# A Nanobody Against HxsD: Reading an Interface Swap by Swap

## The starting design and how it sits

The target was HxsD, a His-Xaa-Ser system protein from the Vibrio harveyi group; the sequence used may be one domain of it. The binder was a nanobody, a single antibody domain that recognises its target mainly through three loops, CDR1, CDR2 and CDR3. Residues are numbered sequentially along each chain, not by an antibody scheme.

Target sequence: MSELVIEFDRELFSDHAVLAACYDYLEDLFFEVTSNNTKVLLSISRKDLVGVFNKSLIESEIRNSVIDHELRIRVENKTKKIKETLIYAALSESGLNNI

Starting nanobody sequence: QVQLVESGGGLVQAGGSLRLSCAVSGRTSSIYGMGWFRQAPGKEREFVATIIAGGRIRLYADSVKGRFTISRDTAKNMVFLQMNSLKIEDTALYYCAVAVKLSLGFLRNPDDYDYWGQGTQVTVSS

Here is the predicted structure of the unmutated complex.
């Protein structure tokens, strides 16, 4: 039973970020995913049907989680590039990578 | 070593239903995802559905959403594909697959999977 559907643009959000956000809520939520070349549709239902389901709050939390994971992934990639640049510069000063 | 045995294929009329089963045996301590793929003659192997995180995340191809349901019995190491409202274009050899390595994606690519079954034929007639 799908109670909430959220759409993500695949050019803006990686599959990795969307999956990581799903994992943040596995204790409470079930996820069904469909995708095409440009979009990922995330269909969400509650694990426990007892109690109040605040769709607006859950959507906001999941969207924020996807954004947070995507930003962490992009920062990690930039950090790796900086580390690689510094190593290359150090090797260049020592003459080890004069090619 | 992981071995997969599919069953439940057969001939069915359009609009009908079939339920495919896949039994997984062998070294199963690190199964991270299980999926179904299909291949029609002359075509590439096509993603149908995958189930990860103990059944809490399920992914479907657009062409089967609303008609097919993937499910898993973790205690028995089995995966199922309930196929309803079958169409002639669903005719194919259906493969069960298992991924034993962590994936950063939703396991839609055949290359994400480590072990494959022999396949079970589904034929849909008009």
């Amino acid at each position: 039973m799908s109670e909430l559907v959220i759409e993500f643009d695949r050019e803006l959000f990686s599959d990795h970020a969307v999956l990581a956000a799903c994992y943040d809520y596995l204790e409470d939520l079930f996820f069904e995913v469909t995708s095409n070349n440009t979009k990922v549709l995330l269909s969400i239902s509650r694990k426990d049907l007892v109690g109040v389901f605040n769709k607006s709050l859950i959507e906001s939390e999941i969207r924020n989680s996807v954004i947070d994971h995507e930003l962490r992934i992009r920062v990690e990639n930039k950090t790796k590039k900086i580390k690689e640049t510094l190593i290359y510069a150090a090797l260049s000063e020592s003459g080890l990578n004069n090619i | 070593q992981v071995q997969l045995v599919e069953s439940g294929g057969g001939l069915v009329q359009a609009g009908g239903s079939l339920r495919l089963s896949c039994a997984v045996s062998g070294r199963t301590s690190s199964i991270y995802g299980m999926g179904w793929f299909r291949q029609a003659p002359g075509k590439e192997r096509e993603f149908v559905a995958t189930i990860i995180a103990g059944g809490r995340i399920r992914l479907y191809a657009d062409s089967v959403k609303g008609r097919f349901t993937i499910s898993r019995d973790t205690a028995k190491n089995m995966v199922f594909l309930q196929m309803n409202s079958l169409k002639i274009e669903d005719t194919a050899l259906y493969y069960c697959a298992v991924a034993v390595k962590l994936s950063l994606g939703f396991l839609r690519n055949p290359d994400d999977y480590d072990y494959w079954g022999q396949g079970t034929q589904v034929t849909v007639s008009s």

The structures and the outcomes below were all computed, not measured, so every statement about binding is a prediction.

In the starting model, CDR2 and the framework just after it ran along a target strand. The backbones of the binder's Arg56, Arg58 and Tyr60 hydrogen-bonded with the backbones of the target's Phe31 and Val33. Around this ladder, the binder's Ala53 and Ile57 lay against target residues such as Cys22, Tyr23 and Leu26, while its Leu59 covered Val33. CDR3 reached the target's helical face: Leu104 met His16, and Phe106 sat among Asp15, Val18, Leu19 and Val33. Farther along CDR3, Arg108 hydrogen-bonded to the target's Ser35 but lay close to Arg10, which has the same charge.

## 1. R58Y

The first mutant changed Arg58, in the middle of CDR2. This swap was predicted to be strongly deleterious, and the starting design remained the best design so far. Arg58 had paired through its backbone with the target's Phe31 and Val33; with Tyr58, the model settled on no reliable placement. One possible reason is the loss of a positive charge beside the target's acidic Glu32.

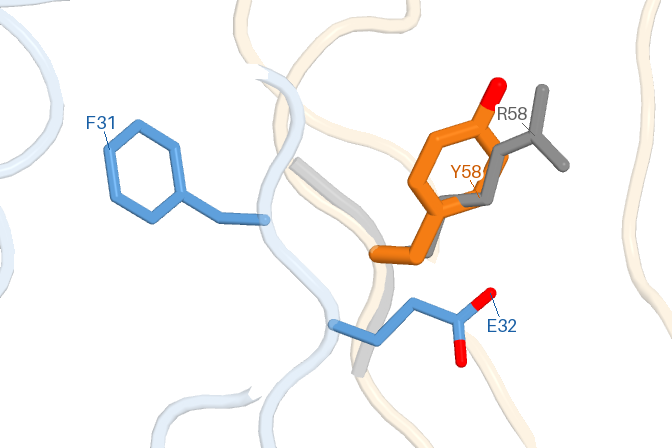
Close-up of R58Y laid onto the earlier design's pose, with the old side chain gray, the new one orange, and the target's Phe31 and Glu32 blue. Only one of the repeated predictions is pictured each time, with dashes for its possible hydrogen bonds; the text follows the consensus of the predictions, so the two can differ.

## 2. R58K

The next mutant placed lysine at the same CDR2 position. By the model it was about as likely to bind as the best design so far, which was kept. Lys58 preserved the backbone pairing with the target's Phe31 and Val33. Lysine also keeps arginine's positive charge, which may be why the swap was harmless.

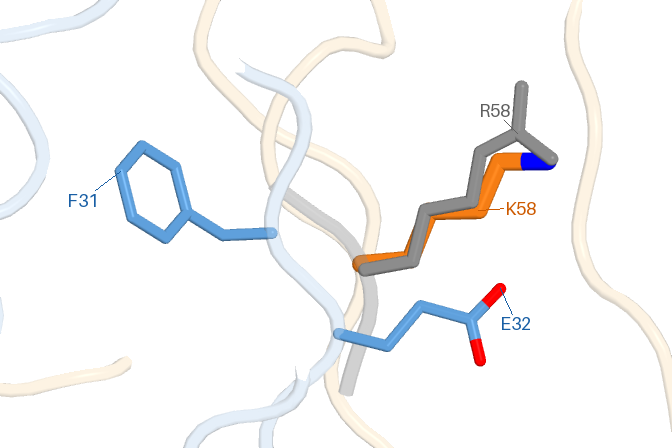
Close-up of R58K beside the target's Phe31 and Glu32.

## 3. L59E and G105T

This mutant joined L59E, near the end of CDR2, with G105T in CDR3. The pair was expected to make a weaker binder, so neither swap was carried forward. Glu59 still lay against the target's Val33, as Leu59 had, and Thr105 kept only a slight touch on Leu19, losing the one on Asp15. The binder's Ile57 and Leu104 both gained packing on Leu19, without rescuing the prediction. An acidic side chain is a poor match for a greasy valine, which may have contributed, but the two swaps were not separated.

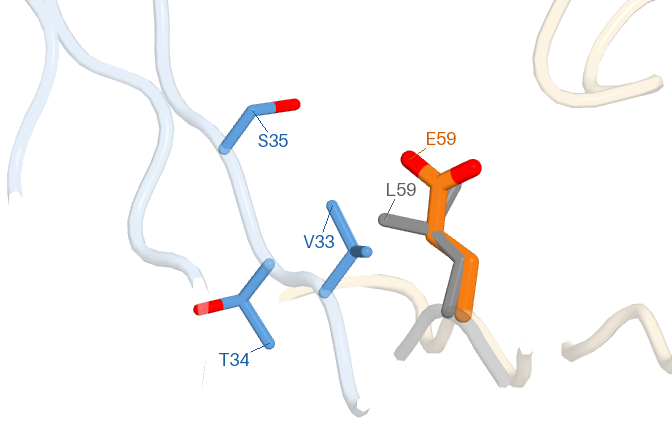
Close-up of L59E near the target's Val33, Thr34 and Ser35.

## 4. A53F and F106R

Here A53F in CDR2 was combined with F106R in CDR3. The mutant was a far poorer predicted binder, and the best design so far stood. Ala53 had rested on the target's Tyr23 and Leu26, and Phe106 on Asp15, Val18, Leu19 and Val33; the new model gave no trustworthy pose for either replacement. Putting a charged arginine among mostly nonpolar residues may have been costly, though the larger side chain at position 53 could equally have been at fault.

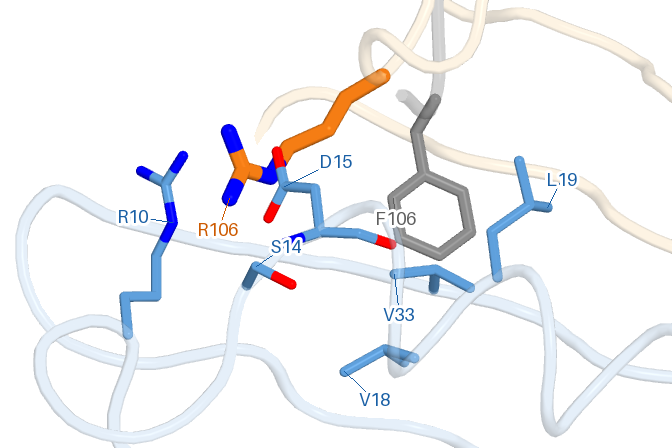
Close-up of F106R laid onto the earlier design's pose, with the target's Arg10, Ser14, Asp15, Val18, Leu19 and Val33.

## 5. R56A and V100L

This mutant carried R56A in CDR2 and V100L in CDR3. It was predicted to be beneficial and became the best design so far, with both swaps carried forward. Ala56 gave up arginine's packing on the target's Leu26 and Phe30 but kept the backbone hydrogen bond with Phe31. Position 100 had no steady target contact before or after. Elsewhere, the binder's Tyr32 gained packing on the target's Tyr23, an aromatic pairing that may have helped. Which swap mattered more cannot be said.

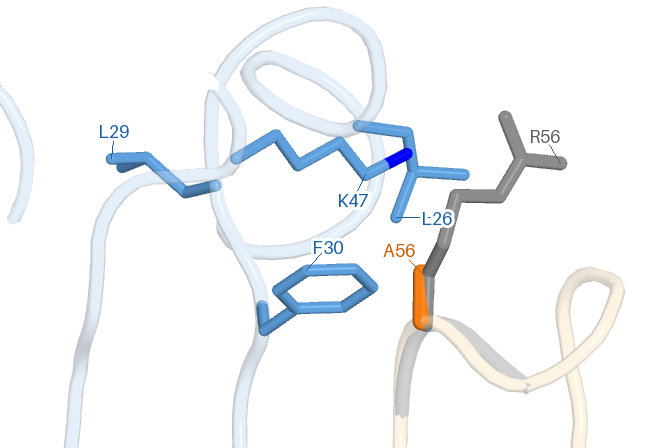
Close-up of R56A near the target's Leu26, Leu29, Phe30 and Lys47.

## 6. S30G and G105D

S30G in CDR1 was paired with G105D in CDR3. This mutant was less likely to bind, by the model, and was set aside. Position 30 touched nothing steadily in either version. At position 105, glycine's slight contacts with the target's Asp15 and Leu19 vanished, and neighbouring Leu104 lost its backbone hydrogen bond with His16. The binder's Ile52 did gain packing on Tyr23. Repulsion between Asp105 and the target's Asp15, both negatively charged, is a plausible cause.

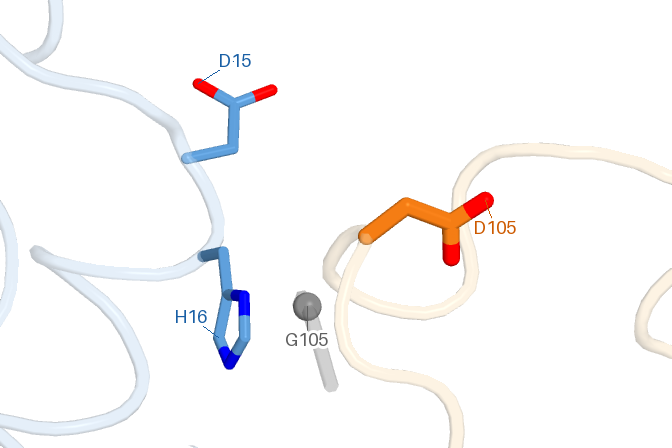
Close-up of G105D near the target's Asp15 and His16.

## 7. S30G and G33V

Two CDR1 swaps, S30G and G33V, made up this mutant. Together they were predicted to be harmful, and the best design so far was unchanged. Neither position made steady target contact before or after, so any effect was indirect. The binder's Tyr32 lost its hydrogen bond to the target's Tyr23, and Ala53 lost its packing there, while Ile52 gained some. Valine is bulkier than glycine and may have disturbed its neighbour Tyr32, but the swaps were not tested apart.

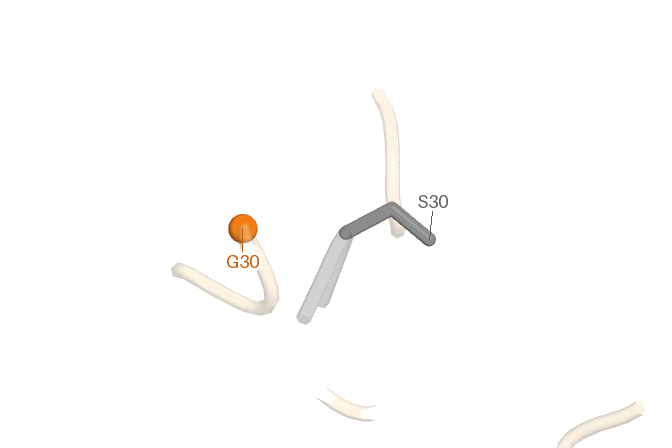
Close-up of S30G, where no target residue is close enough to be drawn.

## 8. R58K and L59D

This mutant set two neighbouring CDR2 swaps side by side, R58K and L59D. It was expected to be a much weaker binder, and neither swap was kept. The backbone pairing of Arg58 with the target's Phe31 and Val33, and the packing of Leu59 on Val33, could no longer be read, because the model offered no dependable pose. Lysine at 58 had been neutral in the starting design, so suspicion falls on Asp59, whose charge suits nonpolar Val33 badly. That remains an inference, since the background had since changed.

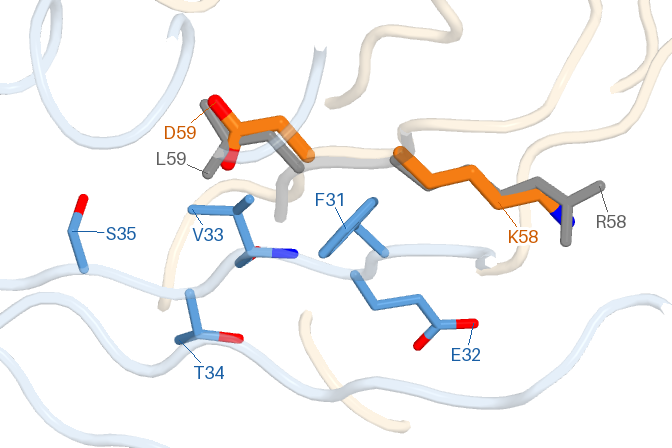
Close-up of R58K and L59D near the target's Phe31, Glu32, Val33, Thr34 and Ser35.

## 9. Y32D and I57Y

Y32D in CDR1 came together with I57Y in CDR2. The model rated this mutant a far poorer binder, leaving the best design so far in place. Tyr32 had packed on and hydrogen-bonded to the target's Tyr23, while Ile57 had nestled against Cys22, Tyr23, Leu26 and Phe31. Neither replacement could be placed with confidence. Aspartate brings a charge and no aromatic ring, and tyrosine is larger than isoleucine; either change might account for the loss.

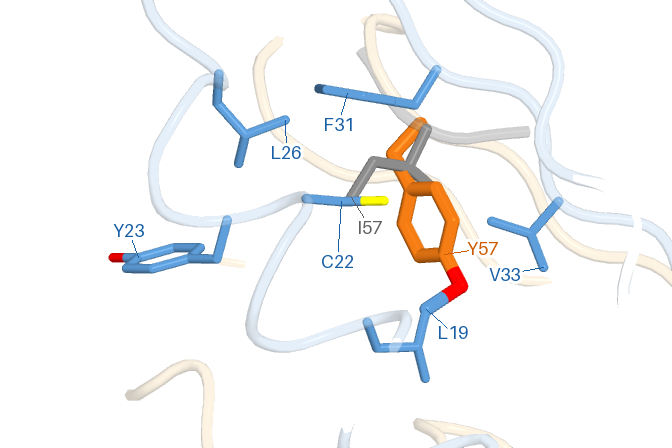
Close-up of I57Y near the target's Leu19, Cys22, Tyr23, Leu26, Phe31 and Val33.

## 10. Y32R and I52F

Here Y32R in CDR1 accompanied I52F at the start of CDR2. The combination was predicted to be severely deleterious and was not carried forward. Tyr32's contacts with the target's Tyr23, and Ile52's light touches on Leu19 and Tyr23, gave way to a model without a credible pose. Loss of the tyrosine ring and the extra bulk of Phe52 are both possible reasons, and nothing here tells them apart.

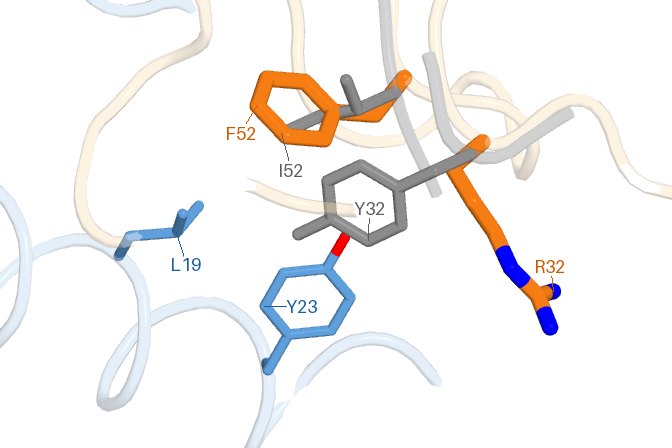
Close-up of I52F and Y32R near the target's Leu19 and Tyr23.

## 11. G105D

This mutant tested G105D in CDR3 by itself. It was a poorer predicted binder than the best design so far, which stayed as it was. Again the slight contacts with the target's Asp15 and Leu19 disappeared. The aspartate was therefore enough to cause a predicted loss without S30G, and like charge near Asp15 remains the likeliest explanation.

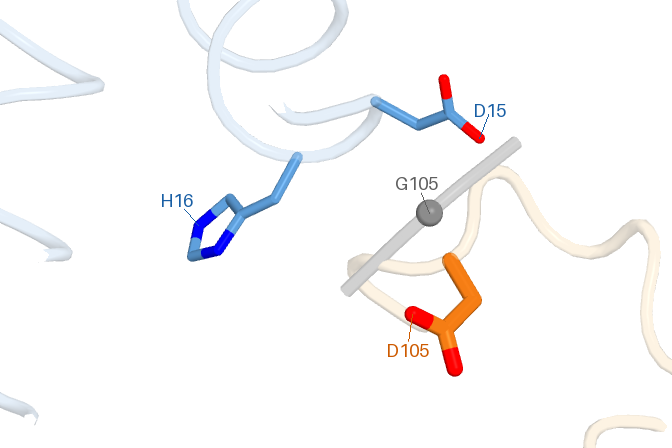
Close-up of G105D alone near the target's Asp15 and His16.

## 12. I57L and G105S

I57L in CDR2 was joined by G105S in CDR3. The outcome was a weaker expected binder, and both swaps were dropped. The whole pose shifted: Leu57 held only the target's Phe31, losing Cys22, Tyr23 and Leu26, and Ser105 had no steady contact. The binder's Tyr32 and Ala53 also let go of Tyr23, and Ala53 of Leu26. New packing by Leu59 on Leu19 and by Leu102 on Tyr23 did not make up for this. Leucine is as greasy as isoleucine, so shape may matter more than polarity at 57, if that swap was responsible.

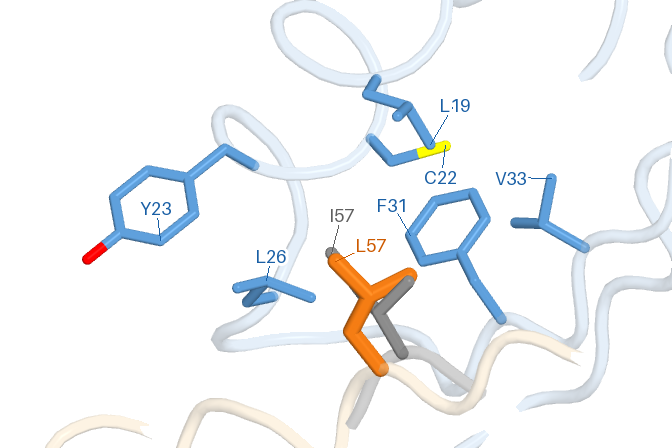
Close-up of I57L near the target's Leu19, Cys22, Tyr23, Leu26, Phe31 and Val33.

## 13. A56Y

A single CDR2 swap, A56Y, came next. By the model this mutant was less likely to bind, and Ala56 was retained. Tyr56 kept the backbone hydrogen bond with the target's Phe31 and added packing on Leu26, Phe30 and Lys47. More contact did not mean a better prediction here; the cost of accommodating a bulky side chain may have outweighed it.

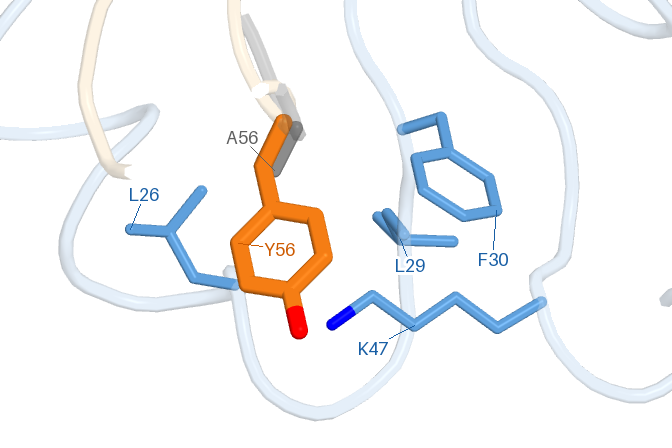
Close-up of A56Y near the target's Leu26, Leu29, Phe30 and Lys47.

## 14. Y32H and L59T

This mutant combined Y32H in CDR1 with L59T in CDR2. The pair was predicted to be neutral, and the best design so far was kept. His32 lost steady contact with the target's Tyr23, whereas Thr59 still packed on Val33. Threonine is smaller than leucine but keeps a methyl group, which may explain that surviving contact. A small loss at one position could have been hidden by a small gain at the other.

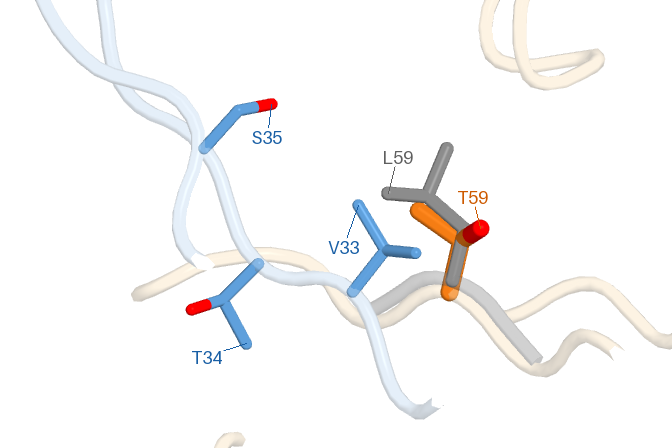
Close-up of L59T near the target's Val33, Thr34 and Ser35.

## 15. S103F and F106P

Two CDR3 swaps, S103F and F106P, were made together. They were expected to weaken binding, and neither was carried forward. Phe103 lost serine's slight touch on the target's Leu19. Pro106 packed on His16 alone, abandoning Asp15, Val18, Leu19 and Val33, while Leu104 lost its contacts with His16 and Ala53 its packing on Tyr23. Gains by Ile52 and Ile57 on Leu19, and by Asp62 on Asn36, did not compensate. Proline lacks phenylalanine's broad aromatic ring, a likely part of the loss.

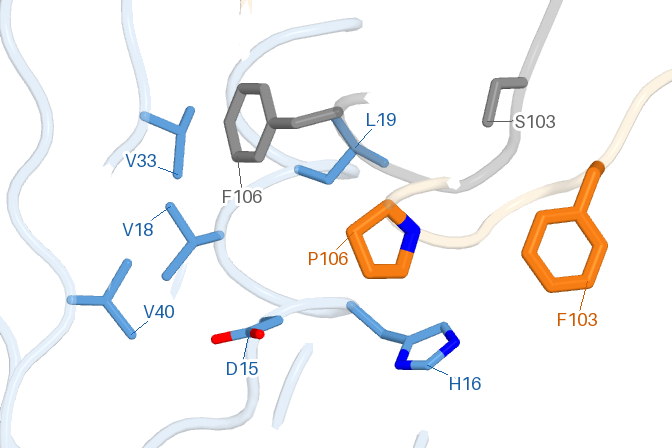
Close-up of F106P and S103F near the target's Asp15, His16, Val18, Leu19, Val33 and Val40.

## 16. G54H

The swap G54H fell within CDR2. It was predicted to be deleterious, so Gly54 stayed. Neither residue made steady contact with the target, and no other contact changed. The contacts therefore do not explain the result.

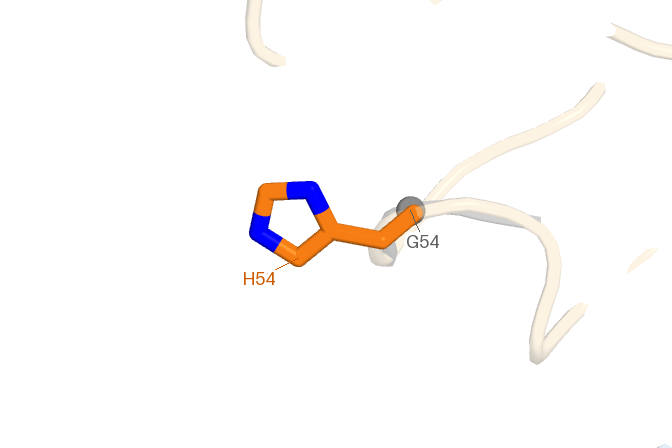
Close-up of G54H, where no target residue is close enough to be drawn.

## 17. A56V

Position 56 of CDR2 was changed once more, this time by A56V. The mutant was a drastically poorer predicted binder, and alanine was kept. Its backbone hydrogen bond with the target's Phe31 could not be confirmed, as no reliable pose emerged. Valine is only modestly larger than alanine, so size alone is an uncertain explanation.

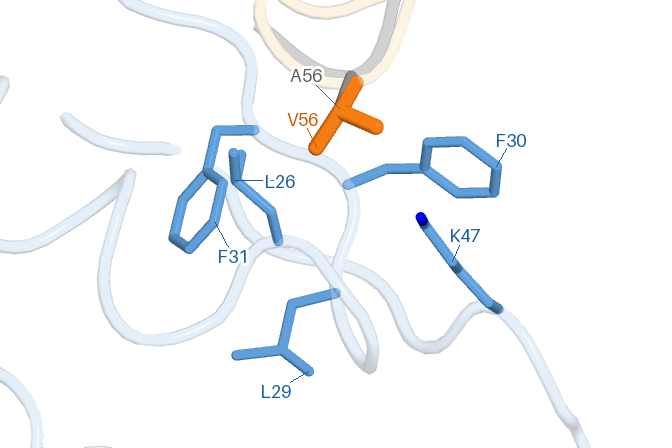
Close-up of A56V near the target's Leu26, Leu29, Phe30, Phe31 and Lys47.

## 18. L59I

This mutant replaced Leu59, near the end of CDR2, with isoleucine. It was expected to be a stronger binder and became the best design so far. Ile59 packed on the target's Val33 just as leucine had, keeping a nonpolar side chain against a nonpolar one. The binder's Phe106 also gained packing on Val40, which may be part of the improvement, though the contacts explain it only partly.

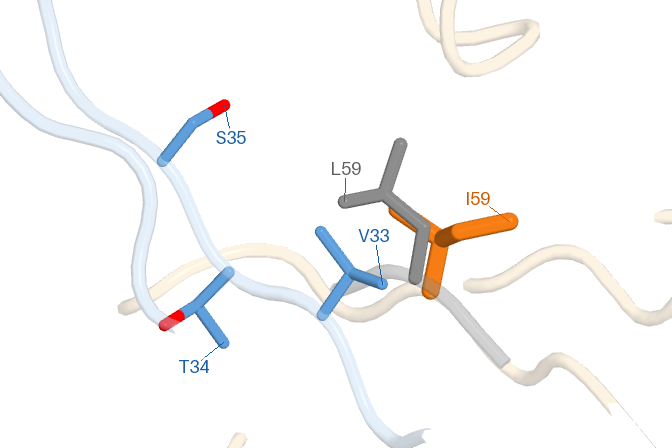
Close-up of L59I near the target's Val33, Thr34 and Ser35.

## The finished design

The last mutant was the overall best. It carried R56A, L59I and V100L, and was predicted to be a far stronger binder than the starting design.

Final nanobody sequence: QVQLVESGGGLVQAGGSLRLSCAVSGRTSSIYGMGWFRQAPGKEREFVATIIAGGAIRIYADSVKGRFTISRDTAKNMVFLQMNSLKIEDTALYYCAVALKLSLGFLRNPDDYDYWGQGTQVTVSS

Its modelled interface kept the backbone ladder to the target's Phe31 and Val33, and Arg58 now also formed a salt bridge with Glu32.

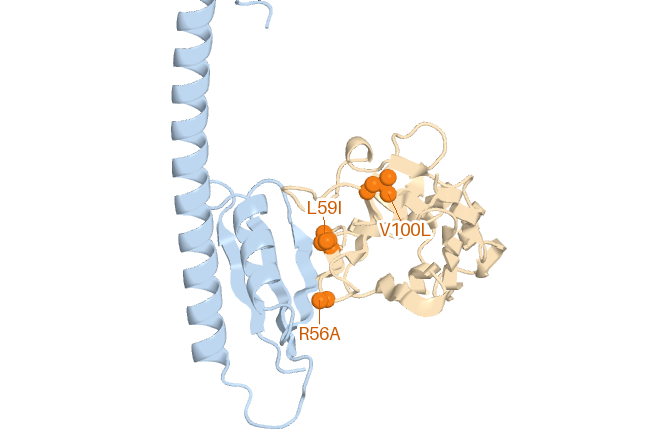
The whole final complex, with the target pale blue, the binder pale orange, and the side chains that differ from the start shown as orange spheres.

## What this target wants from a binder

The predictions favor a CDR2 that pairs by backbone with the target's Phe31 and Val33 and presents suitable side chains around that ladder. Position 58 wants a positive charge near Glu32: arginine and lysine served equally in the starting design, and tyrosine did not. Position 59 wants a nonpolar side chain on Val33, with isoleucine ahead of leucine. Threonine was tolerated alongside Y32H, while both acids appeared in losing pairs. Position 56 is best left as alanine, since tyrosine and valine each failed alone, even though tyrosine added contacts.

Isoleucine at 57 suits the pocket formed by Cys22, Tyr23, Leu26 and Phe31, and phenylalanine at 106 suits the largely nonpolar patch around Val18, Leu19 and Val33. Their replacements all did worse, but always in company, so this advice is less certain. The same caution covers keeping small Ala53 and Ile52. Tyr32 is a reasonable partner for Tyr23, yet histidine's neutral showing in a pair suggests that this contact is not indispensable.

Near Asp15, the predictions favor keeping Gly105 and avoiding a negative charge. Gly54 is also best left alone, for reasons the contacts do not reveal. Above all, added contact is no guarantee of a better prediction: what seems to matter is keeping the backbone pairing intact and matching charge, size and polarity to the target residues nearby.